The target is a transcriptional regulator from the Rhizobium/Agrobacterium group, or possibly one domain of it.

Target sequence: MEADKQTVLLAEDDALVQMTLEEIMGDAGFNFVMVVTGQQAVDALEREPERFCALVTDIRMPGKLTGWDAAHRARELKPSLPVIYMTGDSAQEWRAHGVPDSVLLQKPFVPAQLVTALATLLNEAQTHMIHDPT

Starting minibinder sequence: QRPPVRYAFAGGGFSEREQREFARVLEKLRDEVPLEAAVLFPTGKVRARVRLPDGVLVTVRYRFADLKERFLN

A model of the two together, with the target as the first chain:
């Protein structure tokens, strides 16, 4: 058991995308929590704000809360949290609603795109922590 | 009436023959398990969502090569 595995919060209601995400996380050495609504994502973030190293979220999911809402709440709790959005639509909504320094992946995406985006964002987050030593 | 099976290919580079073969093996597989969804990965891995009798969804792991050997003579 890898004791130091980081945990990614995954918000996606489509079984095909879920299976793709789960495989990517396993291959990349991440633990994960899968939720299927924006409210469930918000609830998970609020319950355990330090648990997750990143949020990967679909924009449109069942219920009132969207991936936009989940990501904004995540950044309120953890201002530098890596955020990756998944969309079947154009990038225009992302430019209007996406949190700063997030990444957008157009569905369907290849697994390498997600892995690269996650690695890049996690390196940037680690750099911020090193930048402010005491 | 069986639920429809949704399937996808994770990434590009699958030939038309590979795509037809995957669809064919899934048609055979759905006769053996209550298959709801499956994804074929470039590595030859297959992940399938199967609904158990109690309604619980599980992910079953297969290899495409094994499915082809079993179902495509």
């Amino acid at each position: 058991m890898e004791a130091d595995k980081q945990t990614v919060l995954l918000a996606e209601d489509d079984a095909l995308v879920q299976m793709t995400l789960e495989e990517i996380m396993g291959d990349a050495g991440f633990n994960f929590v899968m939720v299927v609504t924006g409210q469930q994502a918000v609830d998970a973030l609020e319950r355990e704000p330090e648990r997750f190293c990143a949020l990967v979220t679909d924009i449109r999911m069942p219920g009132k809360l969207t991936g936009w809402d989940a990501a904004h709440r995540a950044r309120e709790l953890k201002p530098s949290l890596p955020v990756i959005y998944m969309t079947g639509d154009s990038a225009q909504e992302w430019r209007a609603h996406g949190v700063p320094d997030s990444v957008l992946l157009q569905k369907p995406f290849v697994p390498a795109q997600l892995v690269t985006a996650l690695a890049t964002l996690l390196n940037e987050a680690q750099t911020h922590m090193i930048h402010d030593p005491t | 009436q069986r639920p429809p099976v949704r399937y996808a290919f994770a990434g590009g580079g699958f030939s038309e023959r590979e795509q037809r073969e995957f669809a064919r093996v899934l048609e055979k597989l759905r006769d053996e398990v209550p298959l709801e969804a499956a994804v074929l990965f470039p590595t030859g891995k297959v992940r399938a969502r199967v609904r158990l009798p109690d309604g619980v969804l599980v992910t079953v792991r297969y290899r495409f090569a094994d499915l082809k050997e079993r179902f495509l003579n």

All structures and binding effects described here are computed predictions, and none is a laboratory measurement.

The first mutant swaps A37E in the binder's second strand and R47Y in its third. The starting design, our baseline, has no reliable docked position, so neither old residue has a known partner. Predicted binding is worse than the baseline's. The mutant is not reliably placed either, leaving no contacts to explain the drop.

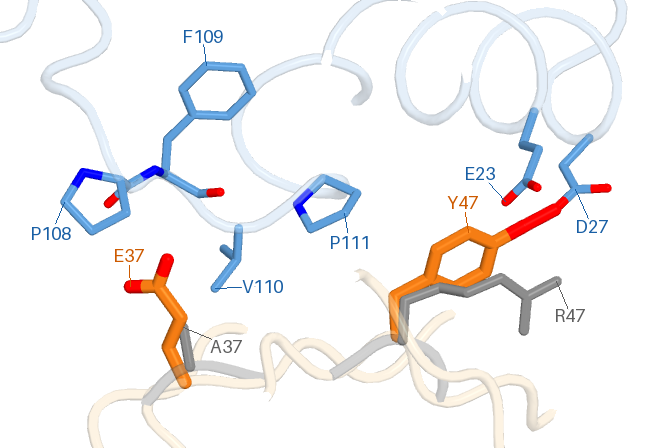
R47Y and A37E near target E23, D27 and P108 to P111, with the old binder laid onto the new pose, old side chains gray, new ones orange and target residues blue. Throughout, dashed lines are the polar contacts of just the one model drawn; the text goes by what most predictions agree on, which may be fewer bonds.

Y7L and A10I alter the binder's first strand and R49Q its third, all at sites without established contacts. In silico, this looks like a downgrade. The docking stays uncertain, and no single swap can be blamed.

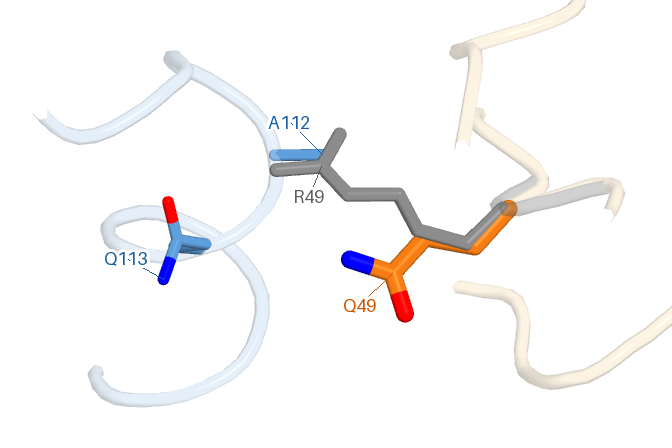
R49Q with target A112 and Q113, the old binder laid onto the new pose.

A37S and A38E in the second strand come with R47F in the third, again with no known partners for the old residues. The computed consequence is weakened binding. An aromatic at 47 has now appeared in two losing mutants, but neither isolates it or yields a trustworthy complex.

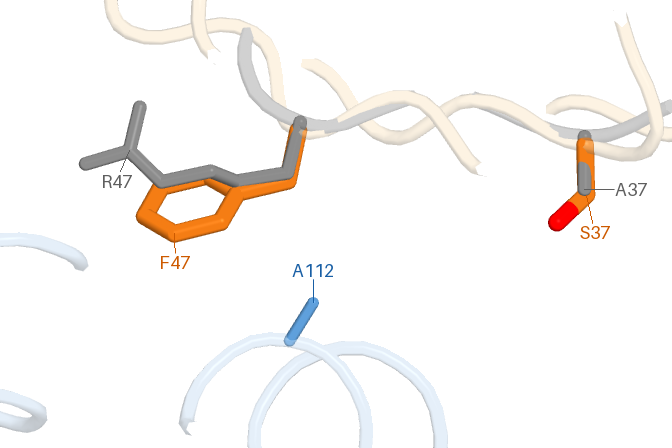
R47F and A37S with target A112, the old binder laid onto the new pose.

A10V in the first strand, G11A in the following loop and T59W in the fourth strand each enlarge a residue whose contacts are unknown. Binding is predicted to fall below the baseline's. The added nonpolar bulk produces no settled interface, and the cause of the loss is unclear.

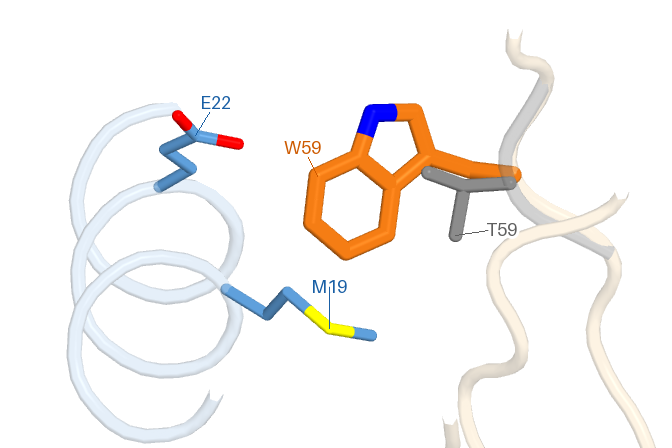
T59W with target M19 and E22, the old binder laid onto the new pose.

G12E changes that same loop, E32D the first helix and K45R the third strand, none of which has a defined contact so far. This mutant looks like an upgrade in silico, and all three swaps enter the baseline. A credible complex now appears: binder R45 forms salt bridges with target E23 and D27, binder E12 grazes target V110, and binder D32 makes no lasting contact. Arginine's broad, charged tip plausibly suits the two acids, which lie one helical turn apart, though the gain belongs to the swaps as a group.

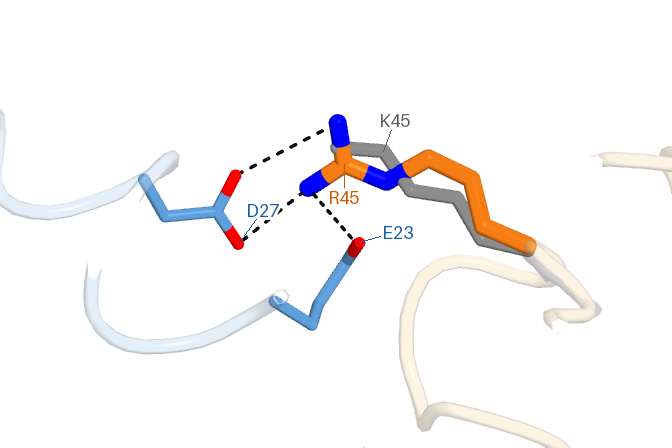
K45R with target E23 and D27.

G11L replaces a loop glycine that lightly brushes target V110 and P111. The modelled consequence is weaker binding. Leucine does pack against target P111, but a new nonpolar contact is not automatically a gain. The loop may need glycine's small size or backbone freedom.

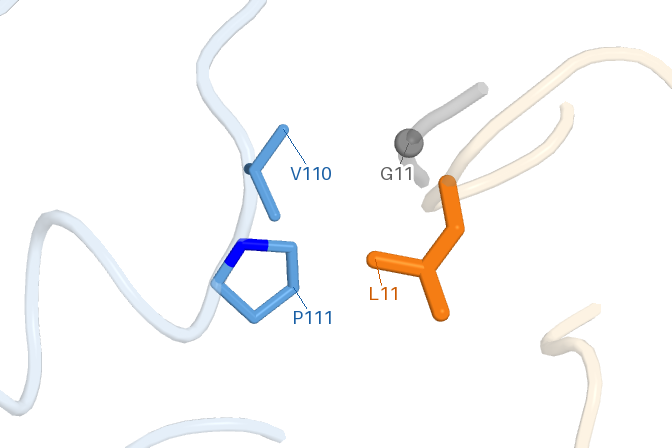
G11L with target V110 and P111.

The next mutant combines R6V, A48D and R49L. Binder R6, in a loop, pairs with target D14 and rests on L16. In the third strand, A48 just reaches target M19, while R49 hydrogen-bonds to target Q18, lies against M19 and pairs with E22. Predicted binding is far worse than the baseline's, and the complex loses its defined arrangement. Removing two arginines and adding an acid probably makes a poor match for this acidic surface.

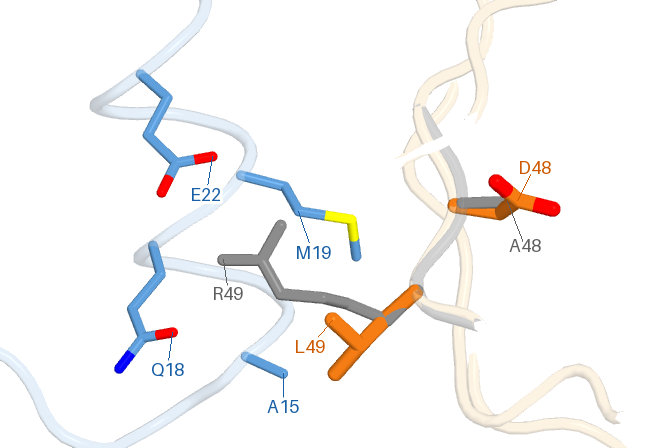
R49L and A48D with target A15, Q18, M19 and E22, the variant laid onto the earlier design's pose.

A23P changes a residue in the binder's first helix that has no regular contact with the target. By computation it is an upgrade, and it joins the baseline. The proline stays off the interface too, so contacts do not explain the gain. Proline usually disrupts helices, which makes this a poor basis for a general rule.

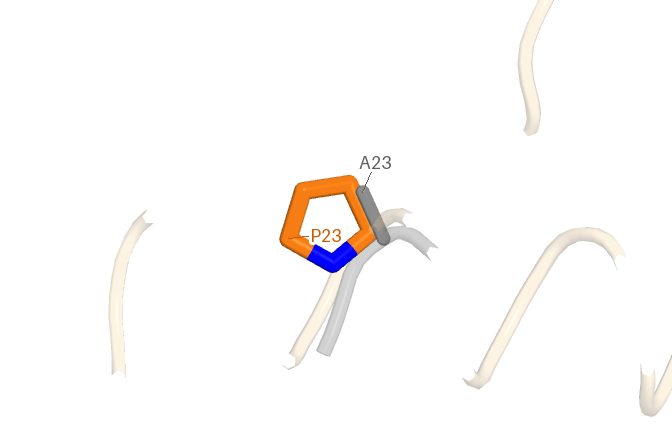
A23P, with no target residue close enough to draw.

Y7F and R49S come together. Binder Y7 skims target L16, and binder R49 hydrogen-bonds to target Q18 and packs against M19. The predicted consequence is greatly weakened binding. F7 still skims target L16, S49 still meets M19, and binder A37 gains packing on L16, but the bond to Q18 is gone. Serine's short reach is the likelier cause, although the lost tyrosine hydroxyl could contribute.

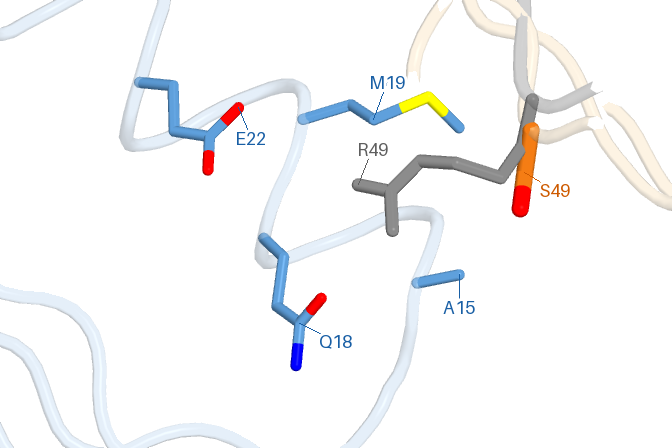
R49S with target A15, Q18, M19 and E22.

E12Y, F41N and R47S replace three contact residues. Binder E12 rests on target V110, and F41, in the second strand, covers target T20 and E23. Binder R47 lies along target M19, E22 and E23, forming salt bridges with both glutamates. Modelled binding is much poorer than the baseline's, with no dependable docking. Small polar residues at 41 and 47 probably cannot replace the ring's packing or the arginine's reach and charge.

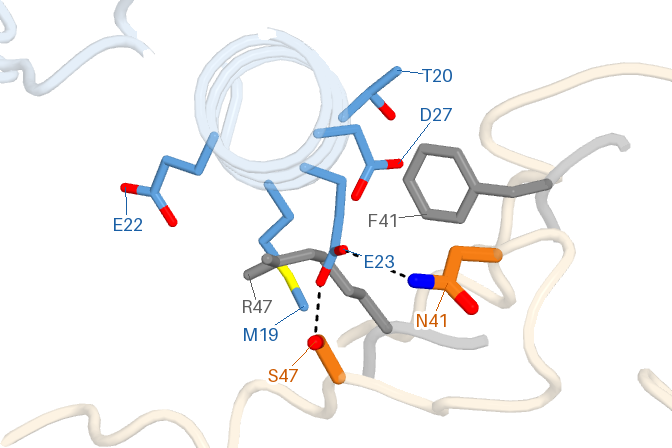
R47S and F41N with target M19, T20, E22, E23 and D27.

P34D and P42A remove two binder loop prolines, neither in sustained contact with the target. Checked in silico, the pair looks like an improvement, and both are kept. The new residues also stay clear of the target. Freer loops might let the strands settle better, but the contacts offer no explanation.

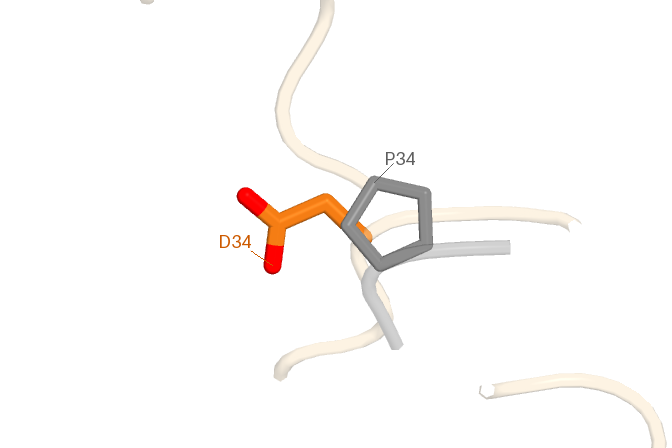
P34D, with no target residue near enough to show.

E12D shortens the side chain resting on target V110. With it, R47V removes the arginine spanning target M19, E22 and E23, and R49I the one reaching target Q18 and M19. The computed consequence is a large loss of binding, and no convincing complex remains. Valine and isoleucine suit strands, but their side chains offer no salt bridges or hydrogen bonds, which likely matters here.

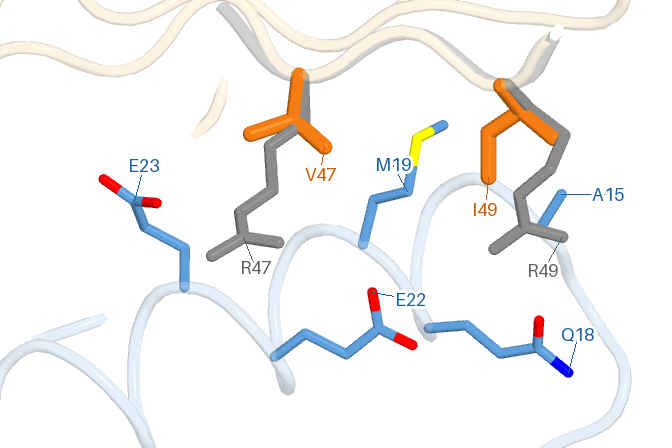
R49I and R47V with target Q18, M19, E22 and E23, the variant laid onto the earlier design's pose.

E12M and R47K revisit the binder's contacts with target V110 and with target M19, E22 and E23, while A38D replaces an alanine at the edge of target L16 and M19. Binding is expected to be far below the baseline's, and the placement becomes uncertain. Keeping a positive charge at 47 is not enough in this combination. Lysine may bridge the glutamates less well, or aspartate may be unwelcome beside the nonpolar patch.

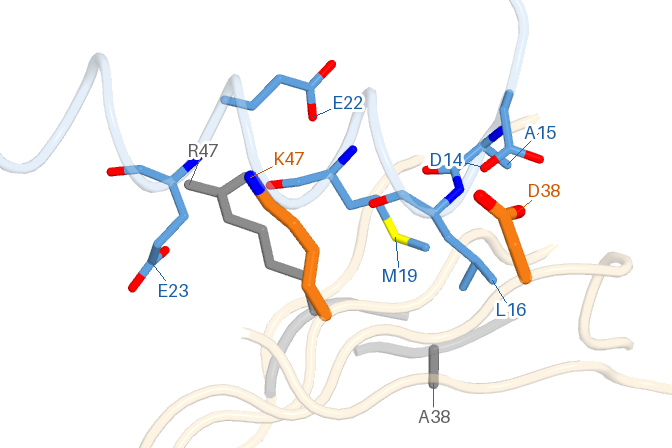
R47K and A38D with target L16, M19, E22 and E23, the variant laid onto the earlier design's pose.

E12T, F41G and R45E change the binder residues that respectively touch target V110, pack on target T20 and E23, and pair with target E23 and D27. In silico this is a severe downgrade, without a reliable bound position. Glycine gives up the ring's packing, and glutamate would put a negative charge opposite two acids. Either could account for the loss.

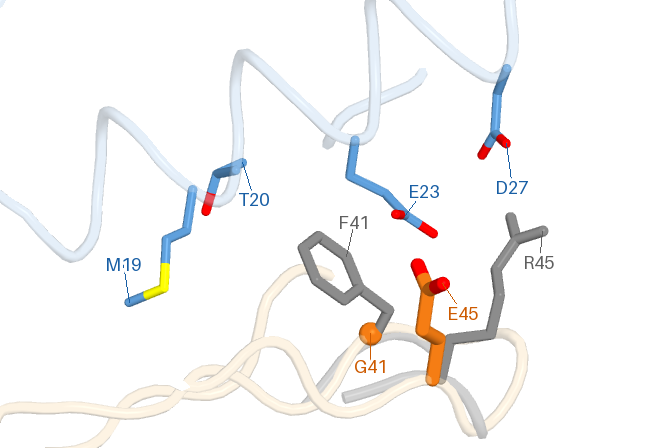
F41G and R45E with target M19, T20, E23 and D27, the variant laid onto the earlier design's pose.

E12G and R45K restore the starting residues at the contacts with target V110 and with target E23 and D27, while R61K changes a fourth-strand residue off the interface. The predicted consequence is sharply weakened binding. Binder K45 keeps its salt bridges, but G12 no longer holds on to the target. Binder R47, though unchanged, loses its packing on target E22 and E23 and its salt bridge to E22. This suggests that E12, R45 or both help seat the whole sheet.

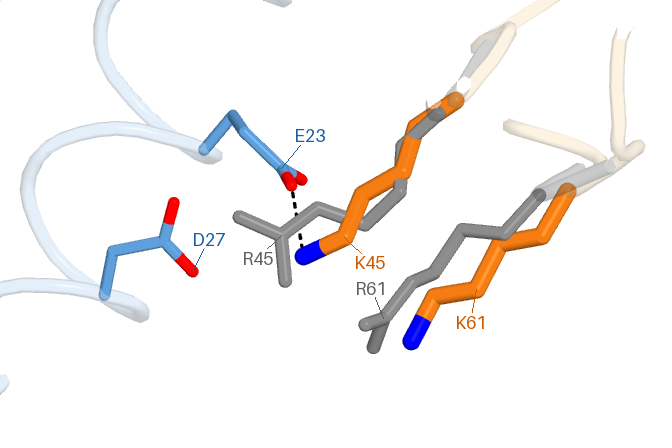
R45K and R61K with target E23 and D27.

E16R in the binder's first helix, L52R in its third strand and R61K in its fourth all replace residues with no persistent target contact. Predicted binding is better than the baseline's, and all three are retained. The new side chains make no steady contacts either. A more positive binder may be drawn to the acidic target from a distance, but that is an inference. R61K is evidently tolerable here, which points further toward positions 12 and 45 for the preceding loss.

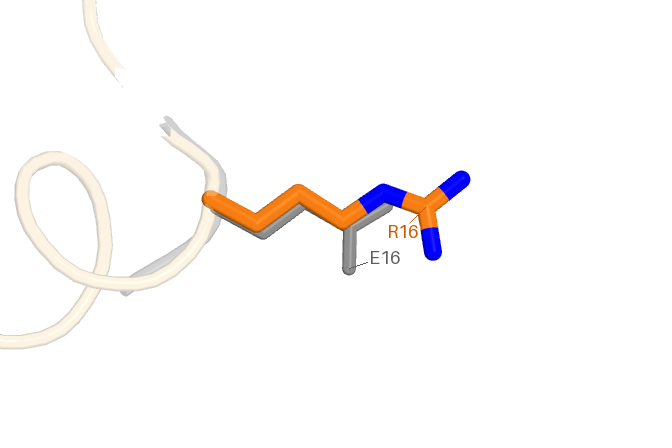
E16R, with no target residue within drawing range.

This mutant is the best design overall, with a confidently modelled interface and far better predicted binding than the start. It carries G12E, E16R, A23P, E32D, P34D, P42A, K45R, L52R and R61K.

Final sequence: QRPPVRYAFAGEGFSRREQREFPRVLEKLRDDVDLEAAVLFATGRVRARVRRPDGVLVTVKYRFADLKERFLN

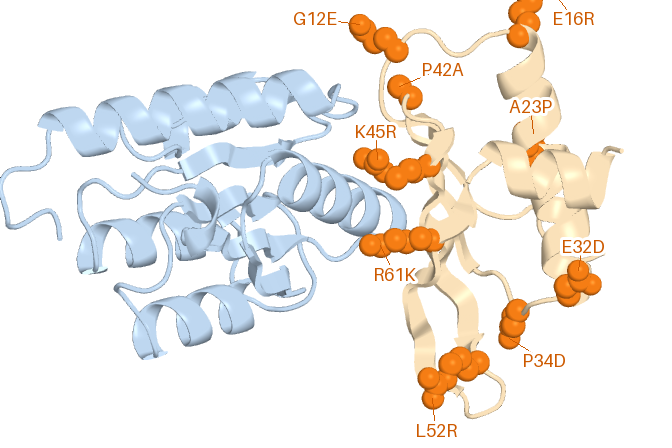
The final complex, with the target pale blue, the binder pale orange and side chains that differ from the start as orange spheres.

The predictions favor a binder that lays its sheet along the target helix running from A15 to D27 and meets the acids there with arginines. Binder R45 pairs with target E23 and D27, R47 with E22 and E23, and R6 with the neighboring D14, while R49 hydrogen-bonds to target Q18. The arginine stems also provide packing, R6 on target L16 and R47 and R49 on M19. Every mutant that replaces one of these arginines fares worse, although each carries other swaps too.

Alongside the charges, the modelled interface uses compact nonpolar residues: binder A8, A37 and V39 on target L16, with V39 also on M19. The ring of binder F41 covers target T20 and E23. In the loop, the predictions favor glycine at 11 and glutamate at 12 against target V110, with the caveat that position 12 is never varied alone.

The computed results argue against acids at binder positions 38, 45 and 48, leucine at 11, small replacements for F41, and short or purely nonpolar side chains at 6, 47 and 49. Lysine should not be assumed to stand in for arginine at 45 or 47. With those contacts preserved, positions away from the interface are worth varying, since they supply several of the predicted gains.